# Mutational analysis of a minibinder against an Arc family DNA-binding protein

The target is an Arc family DNA-binding protein from Acinetobacter.

Target sequence: MGRNLADVEYKMRMTQDLKEKIVTSAKEHNRSMNADIVARLEESFEKDDAAEFDKGFVLQVIESQQDQINQLQKMIQDLMTQLRGSKE

Starting binder sequence: SRPALLRAIFRTIRATIRNQIRKRQLTIIIVRLFAARAETRSRIFEAGGKDPELAARLGRILRALDRNIRANAATSRRIDALLARLQRQLDELQ

This is the structural model for those sequences.
Amino acid sequence: MGRNLADVEYKMRMTQDLKEKIVTSAKEHNRSMNADIVARLEESFEKDDAAEFDKGFVLQVIESQQDQINQLQKMIQDLMTQLRGSKE
Amino acid sequence: SRPALLRAIFRTIRATIRNQIRKRQLTIIIVRLFAARAETRSRIFEAGGKDPELAARLGRILRALDRNIRANAATSRRIDALLARLQRQLDELQ
């Protein structure tokens, strides 16, 4: 993929061991070192977003929302009873 | 009158219920969209340059997922504003 004109550049330093890992990964994925680094960083930030959506926490939020709806529905039933009783 | 007050409270709570149900539906949709986006990006990462046609198809899916996430998040913020207004209305009636 060609370079995007909006892209910015940054020189980075790394250990030789890390460079060798990136070269190997880039070759395995048939892409440049730069493309492999960018892809890995983008995936790393995606994992951060996924961590914020902890499945256990999200399920508790959904359950709490259902509990709130259930409580409001009970309040509606009570109000309907009061309104019916007020029609004399 | 008490019956008129109770009817006003009833209407406010009914509107709150509708919006809470919609909010819950949006929460579920957004979670599923984030999961689908994460899987799609992982597949693009693994494809690399080995399968450009697959990567292009996945790229179109990724863009569609991003658009849907933004639209659902915007709706969720609007519903939050509506729920806040409904709560103020309920507080004023009590």

None of these binders has been made or tested; all structures and binding effects are computed predictions.

## 1. G48L

G48L reduces predicted target engagement relative to the starting design, which remains the parent. Neither sequence can be placed reliably on the target, so contacts offer no explanation. Binder Gly48 lies in a loop, where leucine may restrict backbone conformations open to glycine.

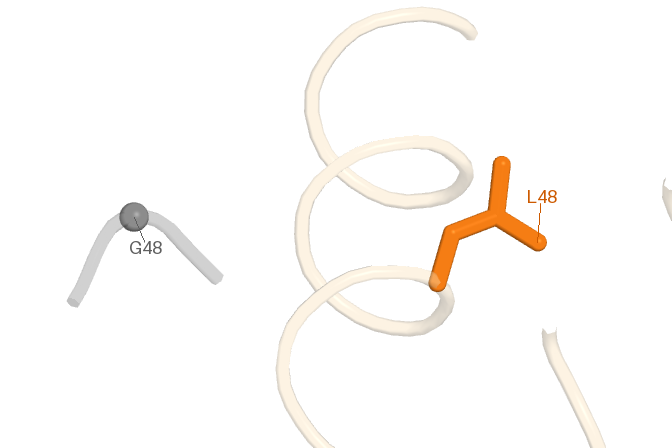
G48L, with the old binder overlaid on the new pose, the old side chain gray and the new one orange; target residues, blue in close-ups, are too distant to appear. Each close-up shows one of several predicted models, with close polar atoms joined by dashes; the description keeps to bonds found in a majority of the models.

## 2. R37N+R41N

The sequence containing R37N+R41N is predicted to bind more loosely and is set aside. Its binding mode, like the parent's, is uncertain. Both mutations replace a charged, helix-friendly arginine in the binder's first helix with a poorer helix former, so either charge or helix stability could matter.

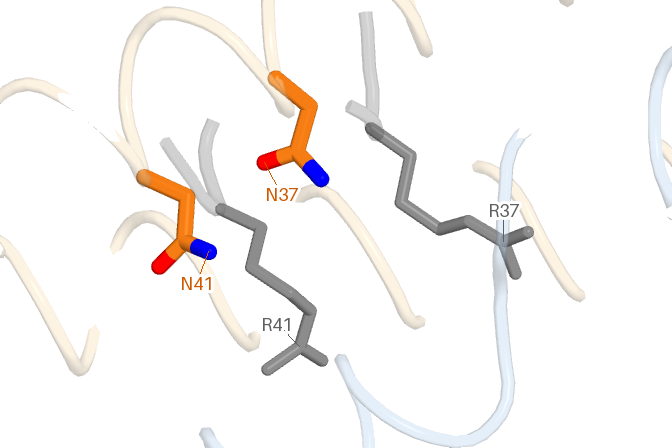
R37N+R41N, with the old binder overlaid on the new pose and no target residue near enough to draw.

## 3. R24I

R24I, when placed in the parent, shifts predicted binding unfavorably and is not kept. The first helix trades a long hydrogen-bond donor for a branched hydrocarbon, but without a dependable complex the loss cannot be traced to a contact.

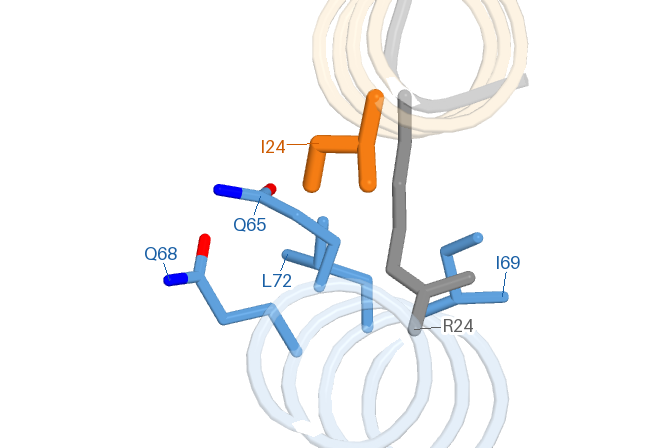
R24I with target Gln65, Gln68, Ile69 and Leu72, the old binder overlaid on the new pose.

## 4. R7L

The R7L mutant's modelled grip is about as tight as before, and the parent stands. Replacing a charge with a hydrophobic group early in the first helix leaves the binder's placement unresolved.

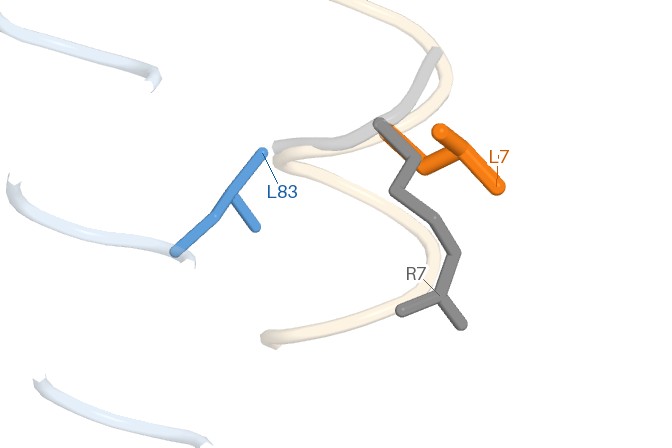
R7L beside target Leu83.

## 5. T27H

Applied to the parent, T27H is predicted to disfavor binding and is discarded. A histidine ring may fit this first-helix site less well than the small threonine, although neither design docks clearly enough to show this.

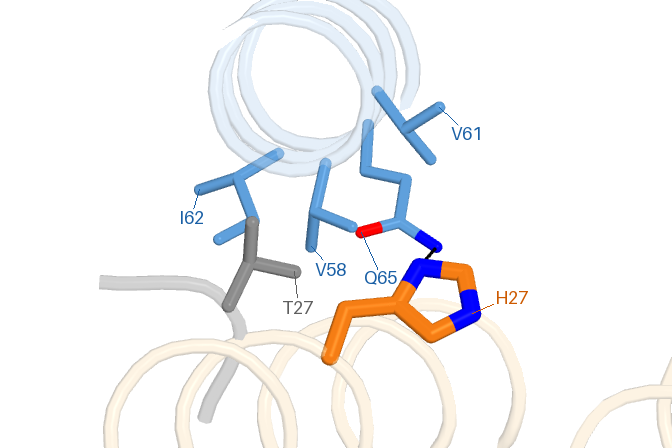
T27H with target Val58, Val61, Ile62 and Gln65.

## 6. Q20M

Q20M yields a predicted affinity gain, and the mutant becomes the parent. The binder now adopts a well-defined position, with Met20 of its first helix lying against target Gln68 and Ile69. Methionine has roughly glutamine's reach but lacks its polar amide, which plausibly suits a surface formed by isoleucine and the aliphatic part of a glutamine.

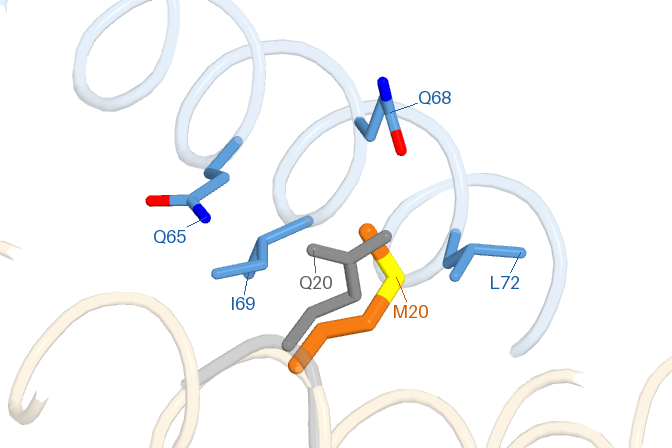
Q20M with target Gln65, Gln68, Ile69 and Leu72.

## 7. L6K

With L6K, predicted target engagement is comparable to the parent's, and the mutation is not retained. Binder Leu6 rests against target Gln82 and Leu83, whereas Lys6 rests against Leu79 and Leu83 and hydrogen-bonds to Gln82. Lysine's long stem apparently substitutes for leucine. Its new bond may be offset by the loss of those from binder Arg2 to target Gln82 and, through the backbone, from binder Glu46 to target His29.

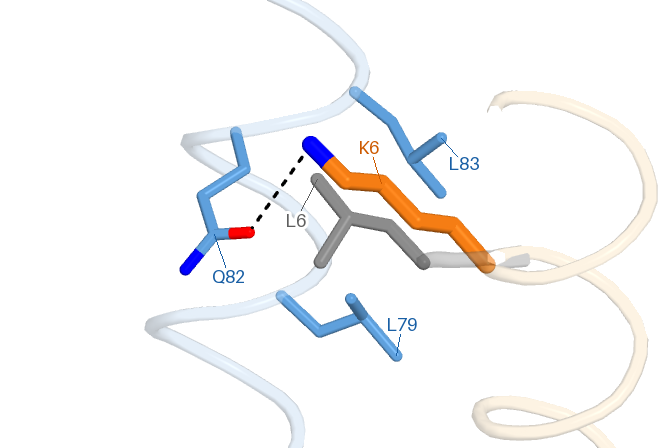
L6K with target Leu79, Gln82 and Leu83.

## 8. K23S+E39R

The sequence containing K23S+E39R is predicted to bind far more tightly, and both first-helix mutations join Q20M in the parent. Binder Lys23 only grazes target Gln65, while Ser23 hydrogen-bonds to it, including through the backbone. Binder position 39 has no persistent target contact as either glutamate or arginine.

The binder also shifts on the target. Its Met20 reaches target Leu72, its Arg24 hydrogen-bonds to Gln65, and its Phe34 meets Asp54. In exchange, binder Arg2 loses its bond to target Gln82, and binder Arg7 and Phe10 leave target Leu83 and Ile76, respectively. A small serine may allow a closer fit around Gln65, but the charge reversal could act indirectly, so neither mutation can be credited alone.

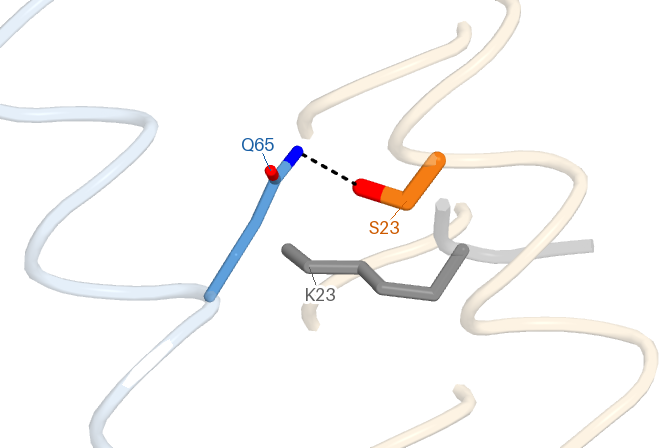
K23S with target Gln65, the old binder overlaid on the new pose.

## 9. R2K+D80L

R2K+D80L leaves predicted binding about where it was, so the parent is unchanged. Binder Arg2 hydrogen-bonds to target Ser86, and Asp80, in the second helix, to target Gln68; their replacements merely brush these partners. Binder Leu83 also loses contact with target Met75. These hydrogen bonds may be worth little, perhaps because water readily replaces them.

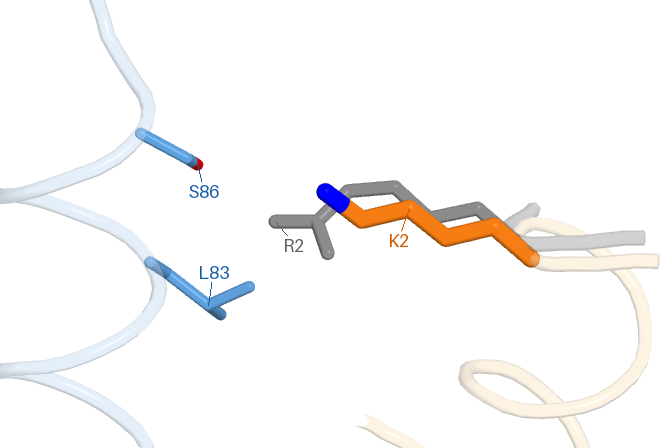
R2K with target Leu83 and Ser86.

## 10. S42R+L86I

The S42R+L86I mutant's computed grip is looser than the parent's, and the pair is dropped. Binder Ser42, in the first helix, hydrogen-bonds to target Lys47, whereas Arg42 puts a positive charge beside that lysine. In the second helix, Ile86 preserves leucine's contact with target Met75, but neighboring Gln87 loses its own. Binder Ile13 gains contact with target Leu72. Charge repulsion is a plausible cause, though altered packing around Met75 may contribute.

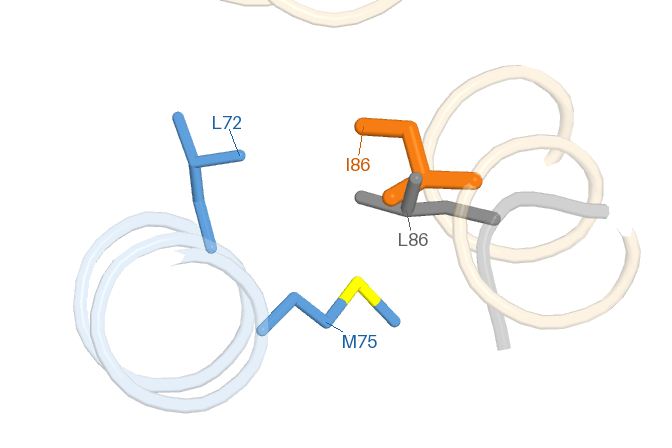
L86I with target Leu72 and Met75.

## 11. R57E

Applied to the parent, R57E is predicted to be binding-neutral and is not carried forward. Neither side chain at this second-helix position consistently touches the target, which probably explains why a charge reversal is tolerated.

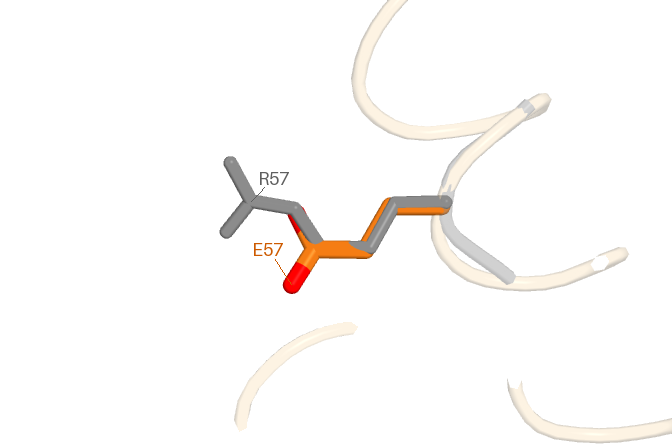
R57E, with no target residue close enough to show.

## 12. L62E

L62E gives approximate parity in predicted affinity, leaving the parent in place. Binder position 62, also in the second helix, makes no lasting target contact before or after, so the added charge presumably has little to disturb at the interface.

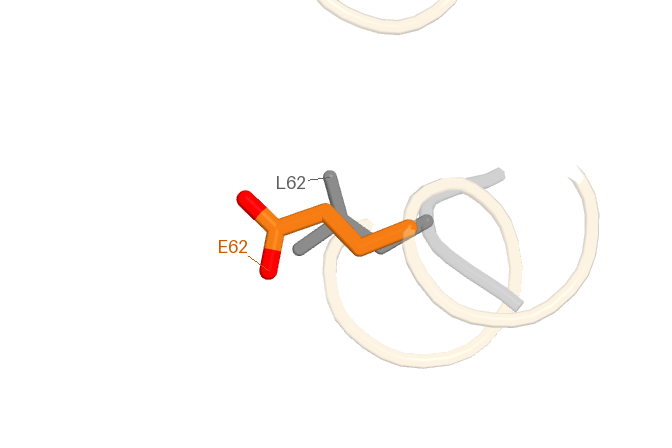
L62E, with no target residue within drawing range.

## 13. R24M+G48E

R24M+G48E reduces predicted target engagement and is rejected. Binder Met24 lies against target Ile69 but gives up arginine's hydrogen bond to Gln65. In the binder loop, Glu48 presses against target His29, which glycine only skims, and binder Ser42 loses its bond to target Lys47. The added packing seems not to repay the lost hydrogen bonds. Removing glycine may also carry a cost, as G48L suggests, but the effects are not separated here.

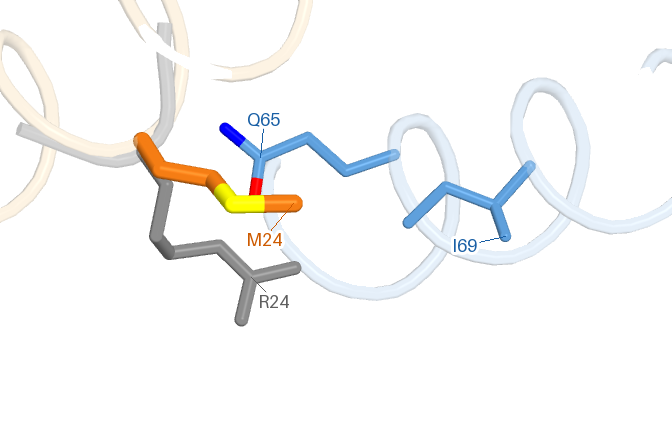
R24M with target Gln65 and Ile69.

## 14. I79H+L86V

The sequence containing I79H+L86V is expected to bind far more loosely, and the parent is retained. In the parent's second helix, Ile79 sits against target Gln68 and Leu86 against target Met75; the mutant has no reliable binding mode. Histidine is more polar than isoleucine, and valine is shorter and less helix-friendly than leucine, so either could undermine this face. Both mutants with a beta-branched residue at position 86 fare worse, although each carries another mutation.

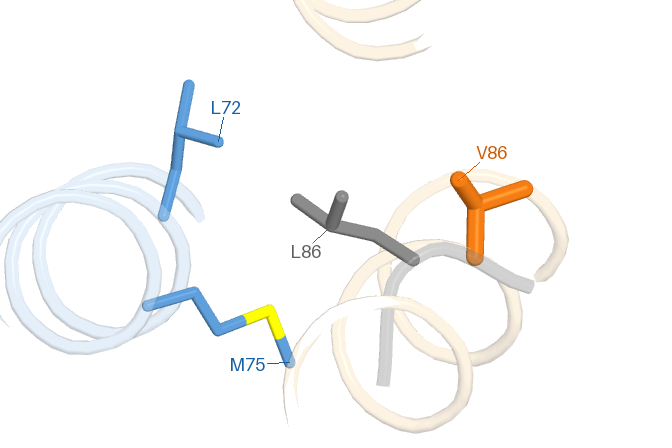
L86V with target Leu72 and Met75, the mutant overlaid on the parent's pose.

## 15. D80H+L90V

D80H+L90V, when placed in the parent, leaves modelled binding essentially unchanged and is not adopted. Binder His80 retains only a glancing contact with target Gln68 in place of aspartate's hydrogen bond, again suggesting that this bond is dispensable. Binder Leu90 covers target Met75 and Leu79, while Val90 scarcely reaches Gln82. The contacts do not explain why this lost packing costs so little.

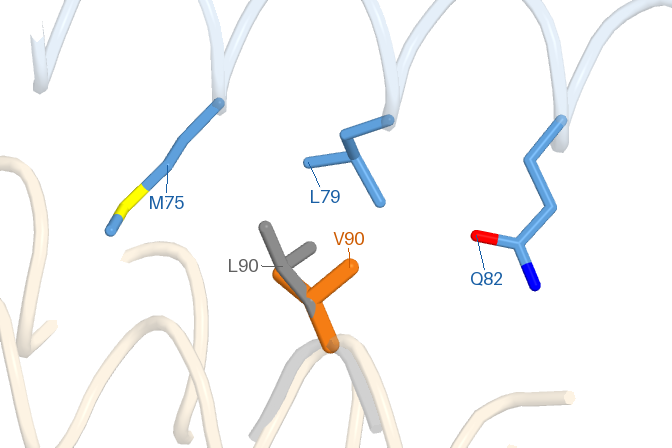
L90V with target Met75, Leu79 and Gln82.

## 16. R24I

The R24I mutant's predicted grip is far looser than the current parent's, and the mutation is again discarded. Isoleucine cannot reproduce the hydrogen bond from binder Arg24 to target Gln65, and the complex is no longer well defined. Together with the earlier R24I and R24M+G48E results, this suggests that the position needs arginine's reach and polarity.

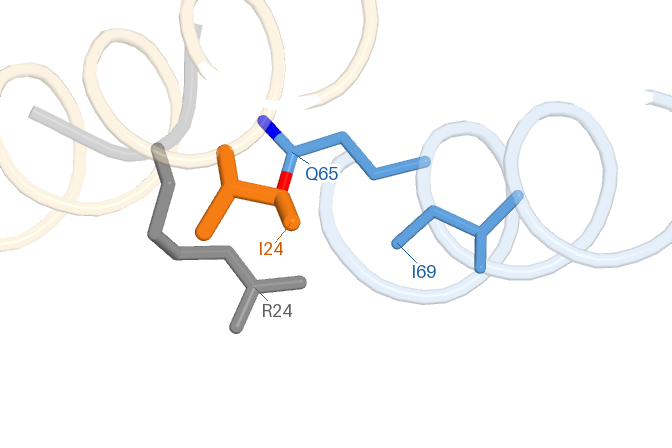
R24I with target Gln65 and Ile69, the mutant overlaid on the parent's pose.

## The resulting design and the target's preferences

The best design is Q20M+K23S+E39R, which has a confidently modelled interface and is predicted to bind far better than the start.

Final binder sequence: SRPALLRAIFRTIRATIRNMIRSRQLTIIIVRLFAARARTRSRIFEAGGKDPELAARLGRILRALDRNIRANAATSRRIDALLARLQRQLDELQ

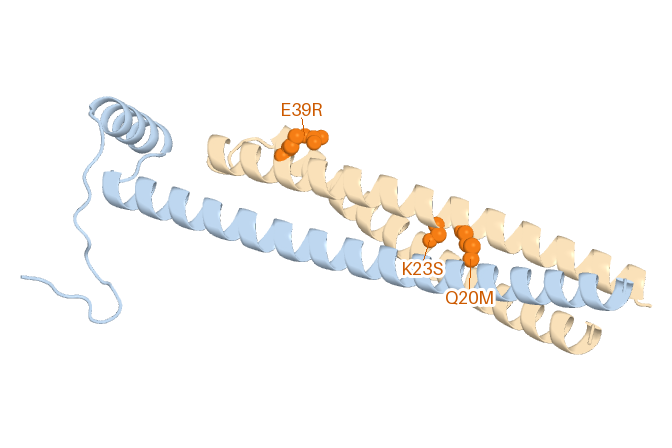
The whole final complex, with the target pale blue, the binder pale orange and the side chains changed by Q20M+K23S+E39R as orange spheres.

The predictions favor a helical binder with a flexible hydrophobic residue beside a polar cluster. Binder Met20 fits against target Gln68, Ile69 and Leu72, while the small hydroxyl-bearing Ser23 and Thr27 and the long Arg24 hydrogen-bond to target Gln65. Single mutations support Met20, Arg24 and, less directly, Thr27; the evidence for Ser23 comes only together with Arg39.

Around this center, the modelled interface relies largely on nonpolar side chains, most of them never varied. Binder Leu6, Ile9, Phe10, Ile13 and Ile17 follow the target helix from Leu72 to Leu83, and binder Ile79, Leu83 and Leu86 cover the stretch from Gln68 to Met75. Binder Val31, Phe34 and Ile69 meet target Phe57 and Val58, and binder Phe45 lies against target Ala39, Arg40 and Glu43. Charged target residues find complementary partners: Asp54 and Arg40 form salt bridges with binder Arg37 and Glu46, and Lys47 bonds to the neutral binder Ser42.

The predictions tolerate the substitutions tried at binder positions 2, 6, 7, 57, 62, 80 and 90. They disfavor a hydrophobic residue at 24 and, in the starting background, histidine at 27 or leucine at 48. On the weaker evidence of paired mutations, they also favor keeping the arginines at 37 and 41 and avoiding positive charge at 42, histidine at 79 and beta-branching at 86.